Designing a minibinder for a Streptomyces SCP domain-containing protein

The target, possibly one domain of a larger protein: MLSDAGHWQLLQSINAVRQMVLDGKISPRGKDIKQVKRDSALAVEALKVVKTHKMQHVIASDPRWGWIGQNLYLARTSVAGPQEKRTVEDAVTSWAAERKNFIYPAQSVDGKAVGNYTQLVWAQSEWVGGAYSYFRDLGSPSLPYTHLLAVNFGPGGNSVGQAPYTRA

The starting binder, 67 residues long: RSLRDRPSSYVSIRLRLRSGEVVEIIPPGEPYNYTGYLSISPEDIESLSIQRLTPEEAERALASARR

Co-folded model of the target and the binder:
């Protein structure tokens, strides 16, 4: 799981993006997006993902919701040591960058990836939990230090044909 | 029922920091300017490269340690 500080950073980073949509700094402006809060069960499920040491989605379930959303992020570095805070900040930045491809209410420019961004700003998602794994990848000799983050969202977003939020 | 995007392409963004550290990320999509993908300040960057990956290259780069 992410540390308490890591979860705090995750919430601040995600909620900053959601607030930018509410403020109109990201178009189109939204009106029904609430702040997300930390959930321990979602973090436990995210730990299962990062323990595989693979950049691969693992379907999770929770009796509270029919679907859990999942965002993944991987970085490799040449310098040994965990980088939890930086990895969280960079992951949310990278996911939010997909907004340039997003066409409201539910399409993308040329079919480009938008799903990490639309999940970040999915108004109905209220809870998040994350996990971070730091490990050596023996298959990457020049950049062996690998940083893997998984973040689960409850309820999950990205339902086919649905907008992530209601326009203001 | 939810539909996650399955990107058709990935890019490798490699940054050499002025500290000497190299950082690689492999986001989906187009080879763009890195500034949209990382919070790393431009003043901390010595050099960068951006390369589109084949599906095979992306699979290897995203795979975990094998042993």
């Amino acid at each position: 799981m992410l540390s308490d500080a890591g979860h705090w950073q995750l919430l601040q980073s995600i909620n900053a993006v959601r607030q930018m949509v509410l403020d109109g700094k990201i178009s189109p402006r939204g009106k029904d997006i609430k702040q997300v809060k930390r959930d321990s069960a979602l973090a436990v499920e995210a730990l299962k993902v990062v323990k595989t040491h693979k950049m691969q989605h693992v379907i999770a379930s929770d009796p509270r919701w029919g679907w859990i959303g999942q965002n993944l992020y991987l970085a490799r570095t040449s310098v040994a040591g965990p980088q939890e805070k930086r990895t969280v900040e960079d992951a949310v930045t990278s996911w939010a960058a997909e907004r340039k491809n997003f066409i409201y209410p539910a399409q993308s420019v040329d079919g480009k990836a938008v799903g990490n961004y639309t999940q970040l700003v999915w108004a109905q998602s209220e809870w998040v939990g994350g996990a971070y794994s730091y490990f050596r990848d023996l298959g990457s000799p020049s950049l062996p230090y690998t940083h893997l983050l998984a973040v689960n969202f409850g309820p999950g977003g990205n339902s086919v044909g649905q907008a992530p939020y209601t326009r203001a | 029922r939810s539909l996650r995007d399955r990107p058709s392409s990935y890019v490798s963004i490699r940054l050499r920091l002025r500290s000497g550290e190299v950082v690689e990320i492999i986001p989906p999509g187009e080879p763009y300017n890195y500034t949209g993908y990382l919070s790393i300040s431009p003043e901390d960057i010595e050099s960068l490269s951006i390369q589109r990956l084949t599906p095979e290259e992306a699979e290897r780069a995203l795979a975990s340690a094998r042993r």

The site centers on the target's strand Y73 to T77, which pairs with the binder's second strand. Binder residues 2 to 5 reach the target's loops around G115 and N158, residues 37 to 39 meet the target helix bearing D90 and A97, and the binder's C-terminal helix lies by target M55 and R76.

None of these binders has been made or assayed, so all structures and outcomes are predictions. Each round changes the template, the best design so far. Substitutions always refer to the binder.

Round 1. What does R14L/Y37N/A63Y do to the starting design?

Result: It scores below the template, with no reliable binding pose. In the template, R14 rests on target L143 and Y37 on target A97. Trading that ring for a small amide may cost packing, but the three effects cannot be separated.

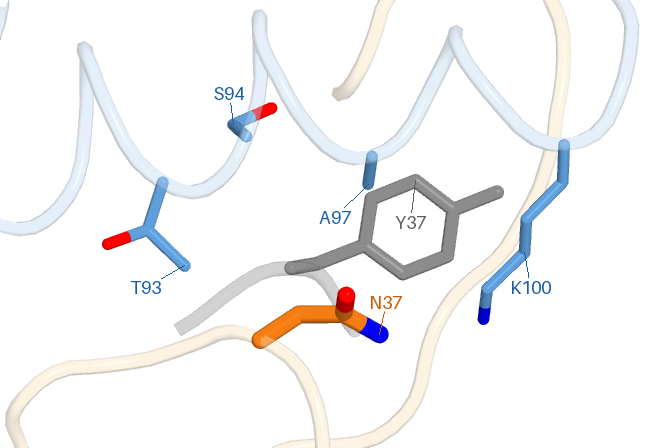
Y37N near target S94, A97 and K100, with the old side chain gray, the new one orange and target residues blue. Only one of the repeated predictions is pictured each time, with dashes for its possible hydrogen bonds; the text follows the consensus of the predictions, so the two can differ.

Round 2. How does L3Y/D5N/R14M fare?

Result: The set is predicted to weaken binding, and its placement is uncertain. Binder D5 hydrogen-bonds to the backbone of target V114 and G115. Neutral asparagine might hold that loop less well, though it is not tested alone.

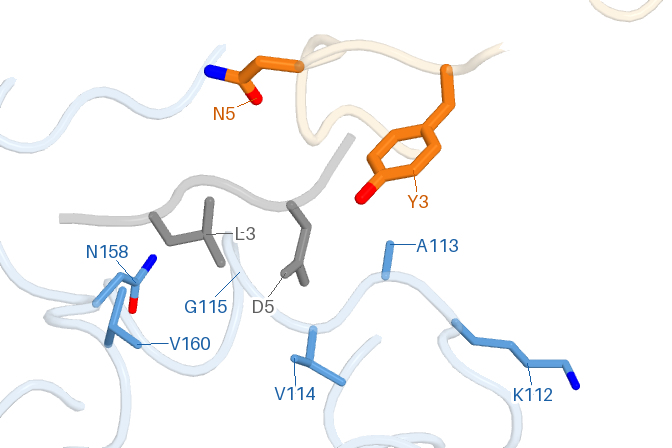
L3Y and D5N overlaid on the template pose, near target A113, V114, G115 and N158.

Round 3. What happens with L3Y/A63S/S64G?

Result: This variant scores above the template and replaces it. Binder L3 made a backbone hydrogen bond with target N158, whereas Y3 packs against target G115 and N158. Positions 63 and 64 give up hydrogen bonds to target R76 and H53. The ring's added surface may outweigh those losses, although L3Y was also in the unsuccessful round 2.

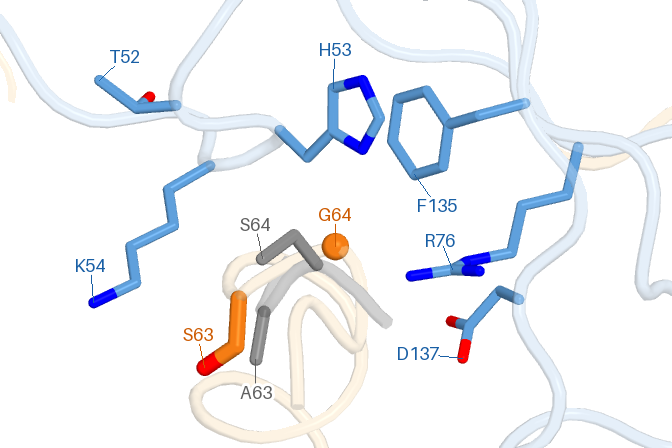
S64G and A63S near target H53, K54, R76 and F135.

Round 4. What about L62M, in the binder's helix?

Result: It is predicted to impair binding. Both leucine and methionine pack against target M55 and share a backbone hydrogen bond with it, so the contacts do not explain the drop.

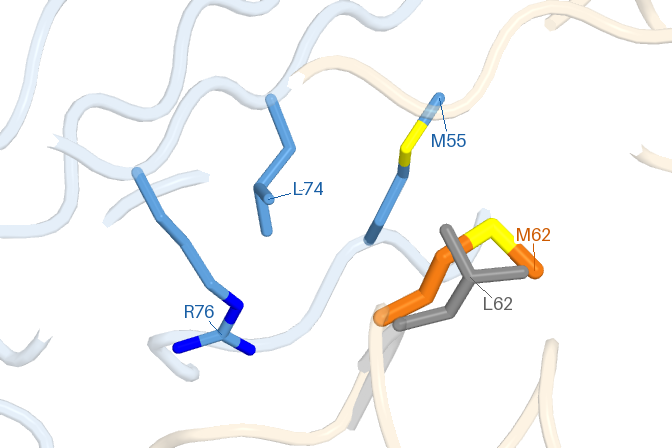
L62M near target M55, L74 and R76.

Round 5. How does I25M affect the binder's second strand?

Result: The substitution is predicted to be harmful. Binder I25 covers target Y73 and A75, while methionine keeps only Y73. Branched isoleucine, which also favors strands, probably fits this patch more closely.

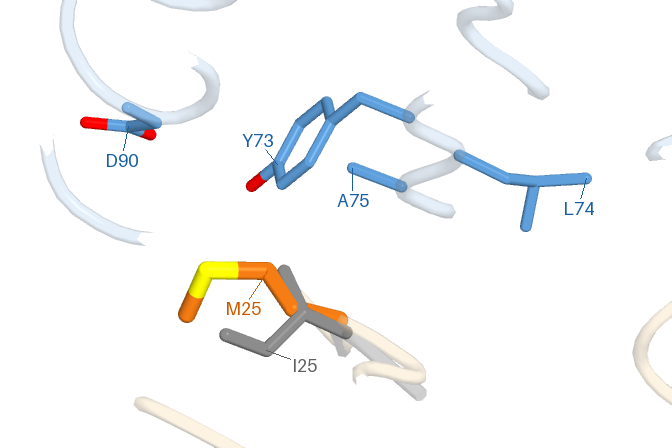
I25M near target Y73, L74 and A75.

Round 6. What follows from Y3I/V22H/G64F?

Result: The design scores below the template and has no dependable pose. It removes the ring at 3, enlarges a lightly contacting glycine, and alters V22, which pairs with the backbone of target S78 and packs on target L143. Any of these could be responsible.

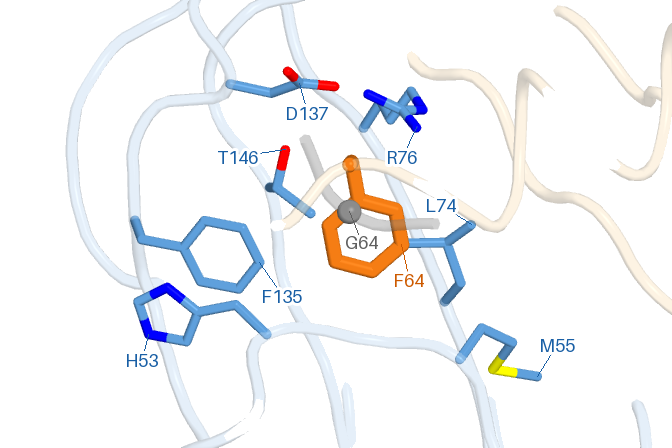
G64F near target H53, R76, F135 and D137.

Round 7. What is the effect of R14L/I25E/L62M?

Result: Binding is predicted to weaken, and the complex is poorly defined. L62M was already unfavorable alone, and I25E puts a charge where isoleucine covered target Y73 and A75, plausibly a further cost.

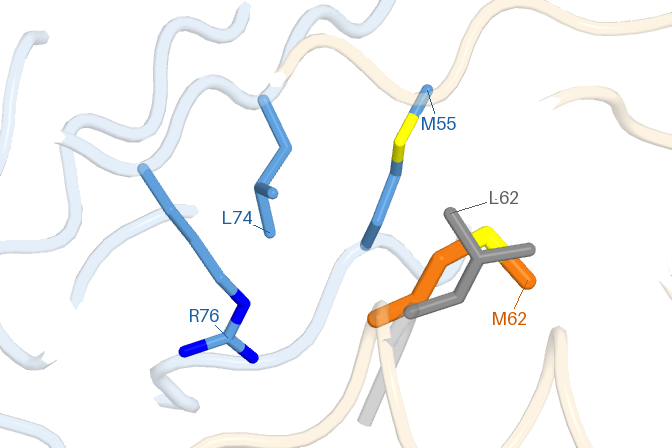
L62M near target M55, L74 and R76.

Round 8. How does Y32M/L38F/L62Y compare?

Result: It scores below the template, without a trustworthy pose. Binder Y32 had no stable contact, L38 grazed target T93, and L62 lay against target M55. The new rings may crowd their surroundings, but that is a guess.

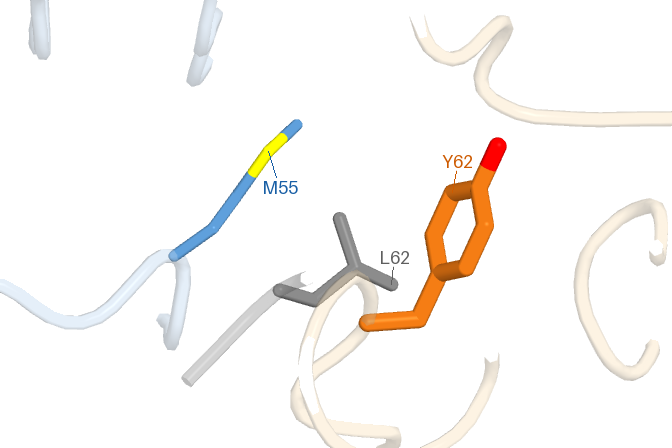
L62Y overlaid on the template pose, beside target M55.

Round 9. What does the loop substitution P27V do?

Result: It is predicted to be harmless, scoring about level with the template, which is kept. Proline had no lasting contact and valine only brushes target S94, so little changes at the interface.

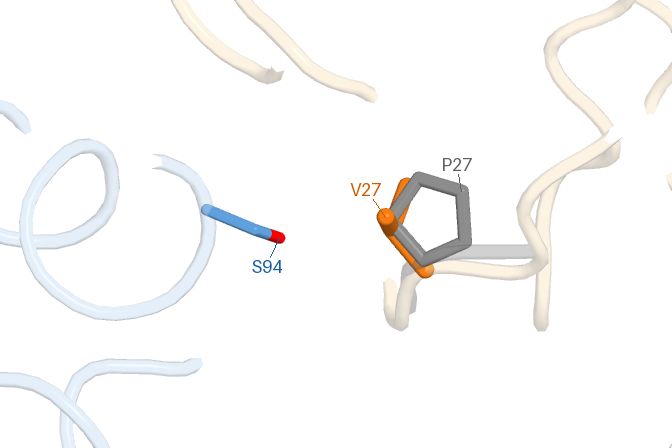
P27V near target S94.

Round 10. What comes of V11S/P31V/G36E?

Result: The combination is predicted to strengthen binding greatly and becomes the template. Binder G36 only skimmed target A97, but E36 forms a salt bridge with target K100. Neighboring Y37 gains hydrogen bonds to target S94 and K100, and L62 gains packing on target L74, while S39 and L62 each lose a hydrogen bond. Positions 11 and 31 make no stable contact, so the charge pair is the likeliest explanation, though effects on the fold remain possible.

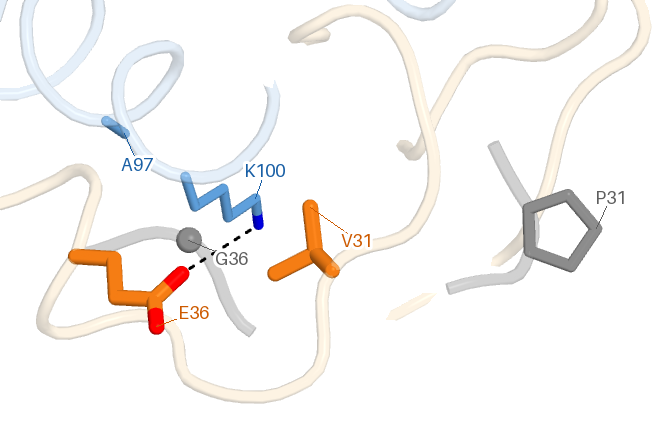
G36E and P31V, with target A97 and K100.

Round 11. How does R14Y fare in the binder's first strand?

Result: It scores far below the template. Tyrosine packs against target L143, which arginine only grazed, and S39 regains its bond to target D90. However, D5 loses packing on target A113, Y37 its bond to target S94, and L62 its packing on target L74. The local gain seems to unsettle the wider fit.

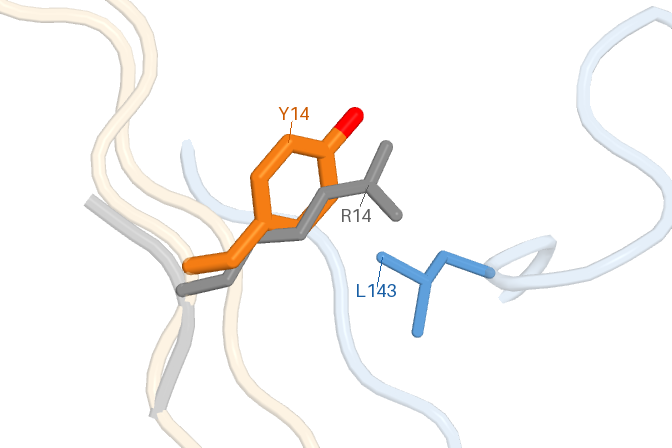
R14Y beside target L143.

Round 12. What happens with R1T/E21G/E30Y?

Result: The set is predicted to impair binding severely, and no clear pose emerges. Binder R1 and E30 made only glancing contacts, but E21 packed on target V79 and formed a salt bridge with target R86. Glycine can do neither, making E21G the main suspect.

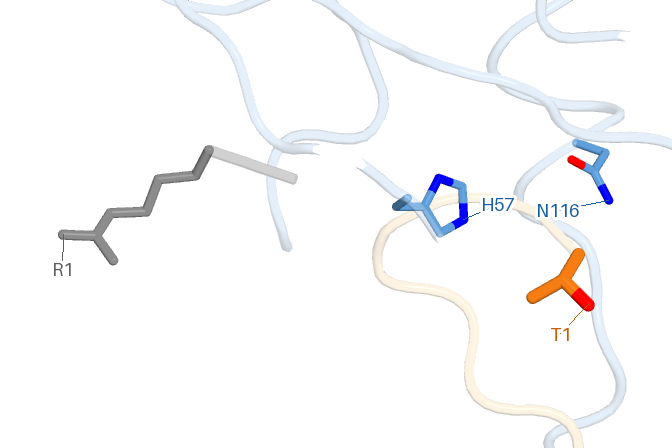
R1T overlaid on the template pose, near target H57 and N116.

Round 13. What about R1Q/Y37G/A65F?

Result: This variant scores far below the template. The pose shifts, bringing Q1 against target H57 and L72, while F65 finds no stable partner. Glycine at 37 loses the tyrosine's packing on target S94 and A97 and its hydrogen bonds to S94 and K100. The new contacts apparently cannot compensate.

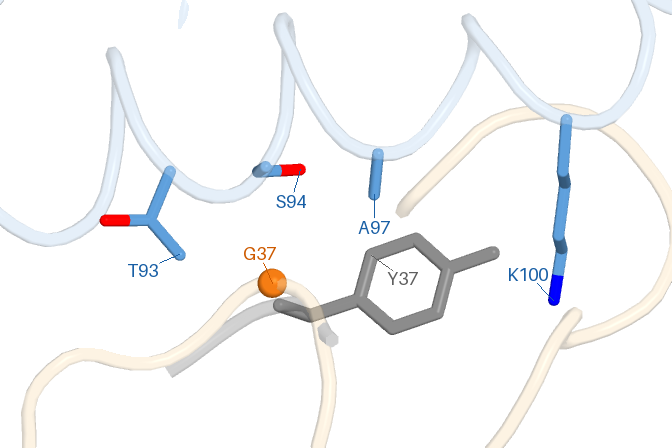
Y37G near target T93, S94, A97 and K100.

Round 14. What is the effect of E21R/V23A/S63H?

Result: It is predicted to be very harmful, with no credible pose. Arginine at 21 would face the like charge of target R86, and alanine offers less surface than V23 laid against target T77. Binder S63 had only slight contacts. Repulsion is a plausible cause, but is not isolated.

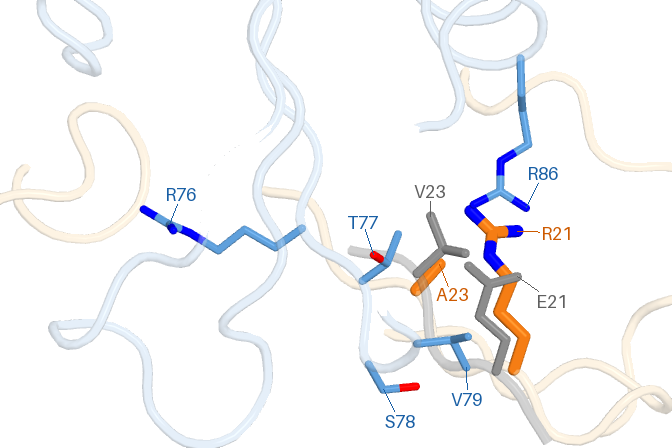
E21R and V23A overlaid on the template pose, near target T77, V79 and R86.

Round 15. How does R14Y/Y37H/A61Q compare?

Result: Binding is predicted to weaken sharply. Binder H37 still packs on target S94 and A97 and hydrogen-bonds to S94, but lacks tyrosine's bond to target K100. Q61 keeps the backbone bond to target R76. R14Y caused a large drop alone, so the other two are hard to judge.

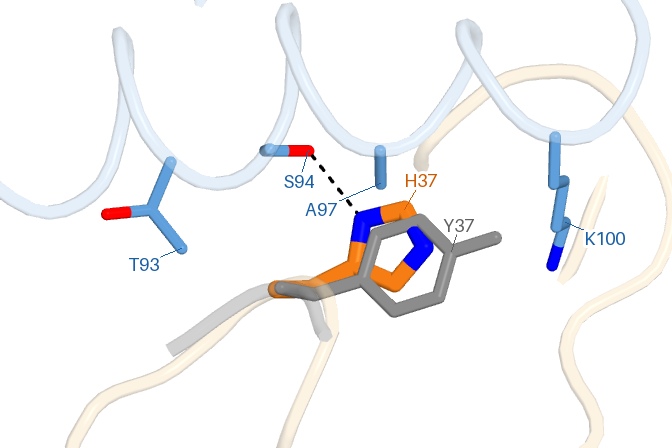
Y37H near target S94, A97 and K100.

Round 16. What does E24G/Y37L/G64A do?

Result: It scores far below the template and cannot be placed reliably. Binder E24 paired with the backbone of target R76 and packed on target L143. Glycine may loosen that strand, while leucine at 37 has no hydroxyl to offer target K100. G64 touched the target only lightly.

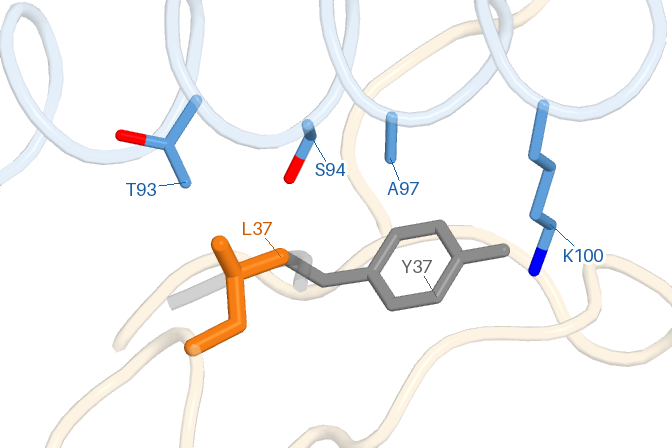
Y37L overlaid on the template pose, near target S94, A97 and K100.

Round 17. What follows from E21F alone?

Result: The substitution is predicted to impair binding greatly. Phenylalanine packs against target T77, V79 and R86, but the salt bridge to R86 is gone. Binder Y37 and S39 also lose backbone hydrogen bonds, and L62 leaves target L74. Charge appears to matter more here than nonpolar surface, consistent with rounds 12 and 14.

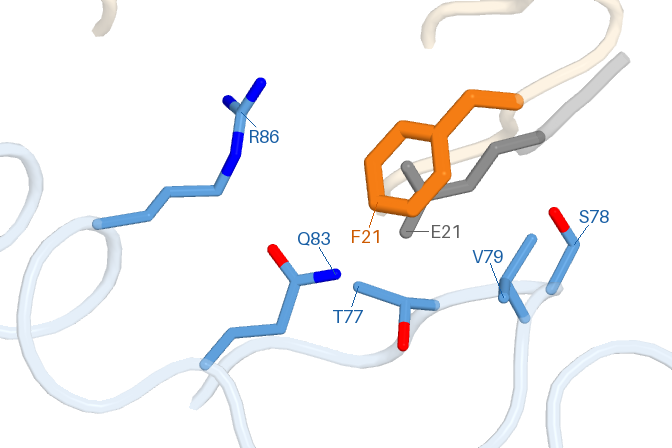
E21F near target T77, V79 and R86.

Round 18. How does N33D, in a binder loop, fare?

Result: It is predicted to be helpful and is carried into the template. Neither asparagine nor aspartate makes a stable target contact, so contacts do not explain the gain. An effect on loop shape or overall charge is possible.

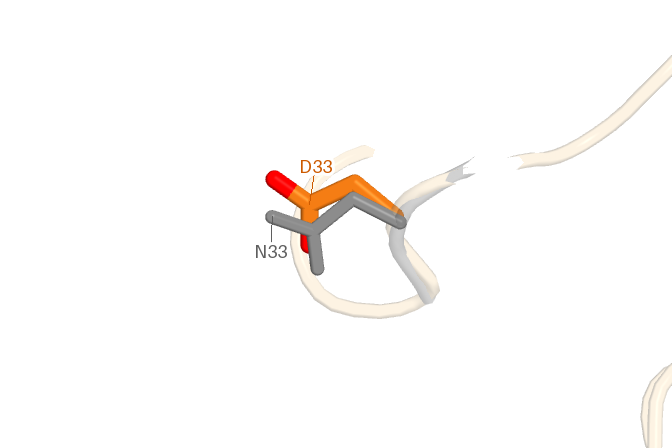
N33D, with no target residue close enough to be drawn.

Round 19. What happens with L17N in the first strand?

Result: It scores far below the template, with no convincing pose. Binder L17 only grazed target R86, too little to explain the drop. A polar residue here may disturb the binder's own packing.

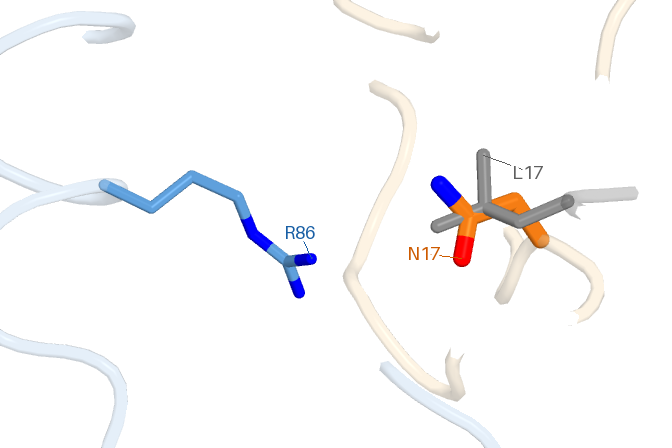
L17N overlaid on the template pose, near target R86.

The best design is that of round 18, carrying L3Y/V11S/P31V/N33D/G36E/A63S/S64G. It scores far above the start, and its interface is predicted with confidence.

Its sequence: RSYRDRPSSYSSIRLRLRSGEVVEIIPPGEVYDYTEYLSISPEDIESLSIQRLTPEEAERALSGARR

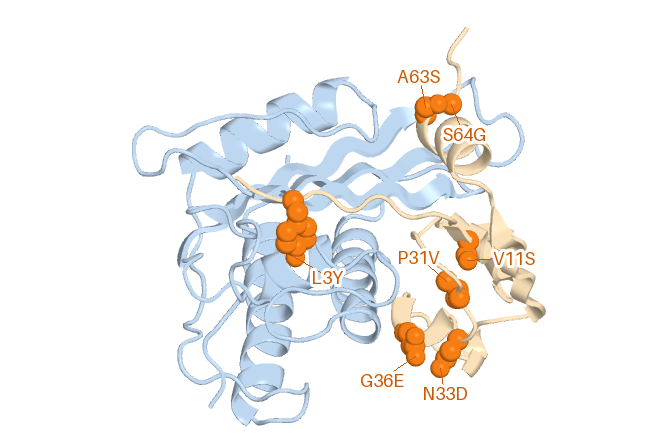
The final complex, with the target pale blue, the binder pale orange and side chains that differ from the start as orange spheres.

For this target, the predictions favor a binder strand whose residues 22 and 24 pair with target S78 and R76, with isoleucine at 25 covering target Y73 and A75. They favor glutamates facing two basic target residues: binder 21 at R86 and, less directly supported, binder 36 at K100.

Around that core, the best model has tyrosine at 37 against target S94, A97 and K100, tyrosine at 3 against target V114, N158 and V160, aspartate at 5 bonding to the target backbone at V114 and G115, and leucine at 62 on target M55 and L74. Away from close contact, the predictions prefer aspartate at 33 and leucine at 17.

They disfavor losing the acid at 21, methionine at 25 or 62, and tyrosine at 14. Every replacement of Y37 also scores lower, though always alongside other substitutions. Extra local packing is best avoided when it costs a salt bridge or contacts elsewhere.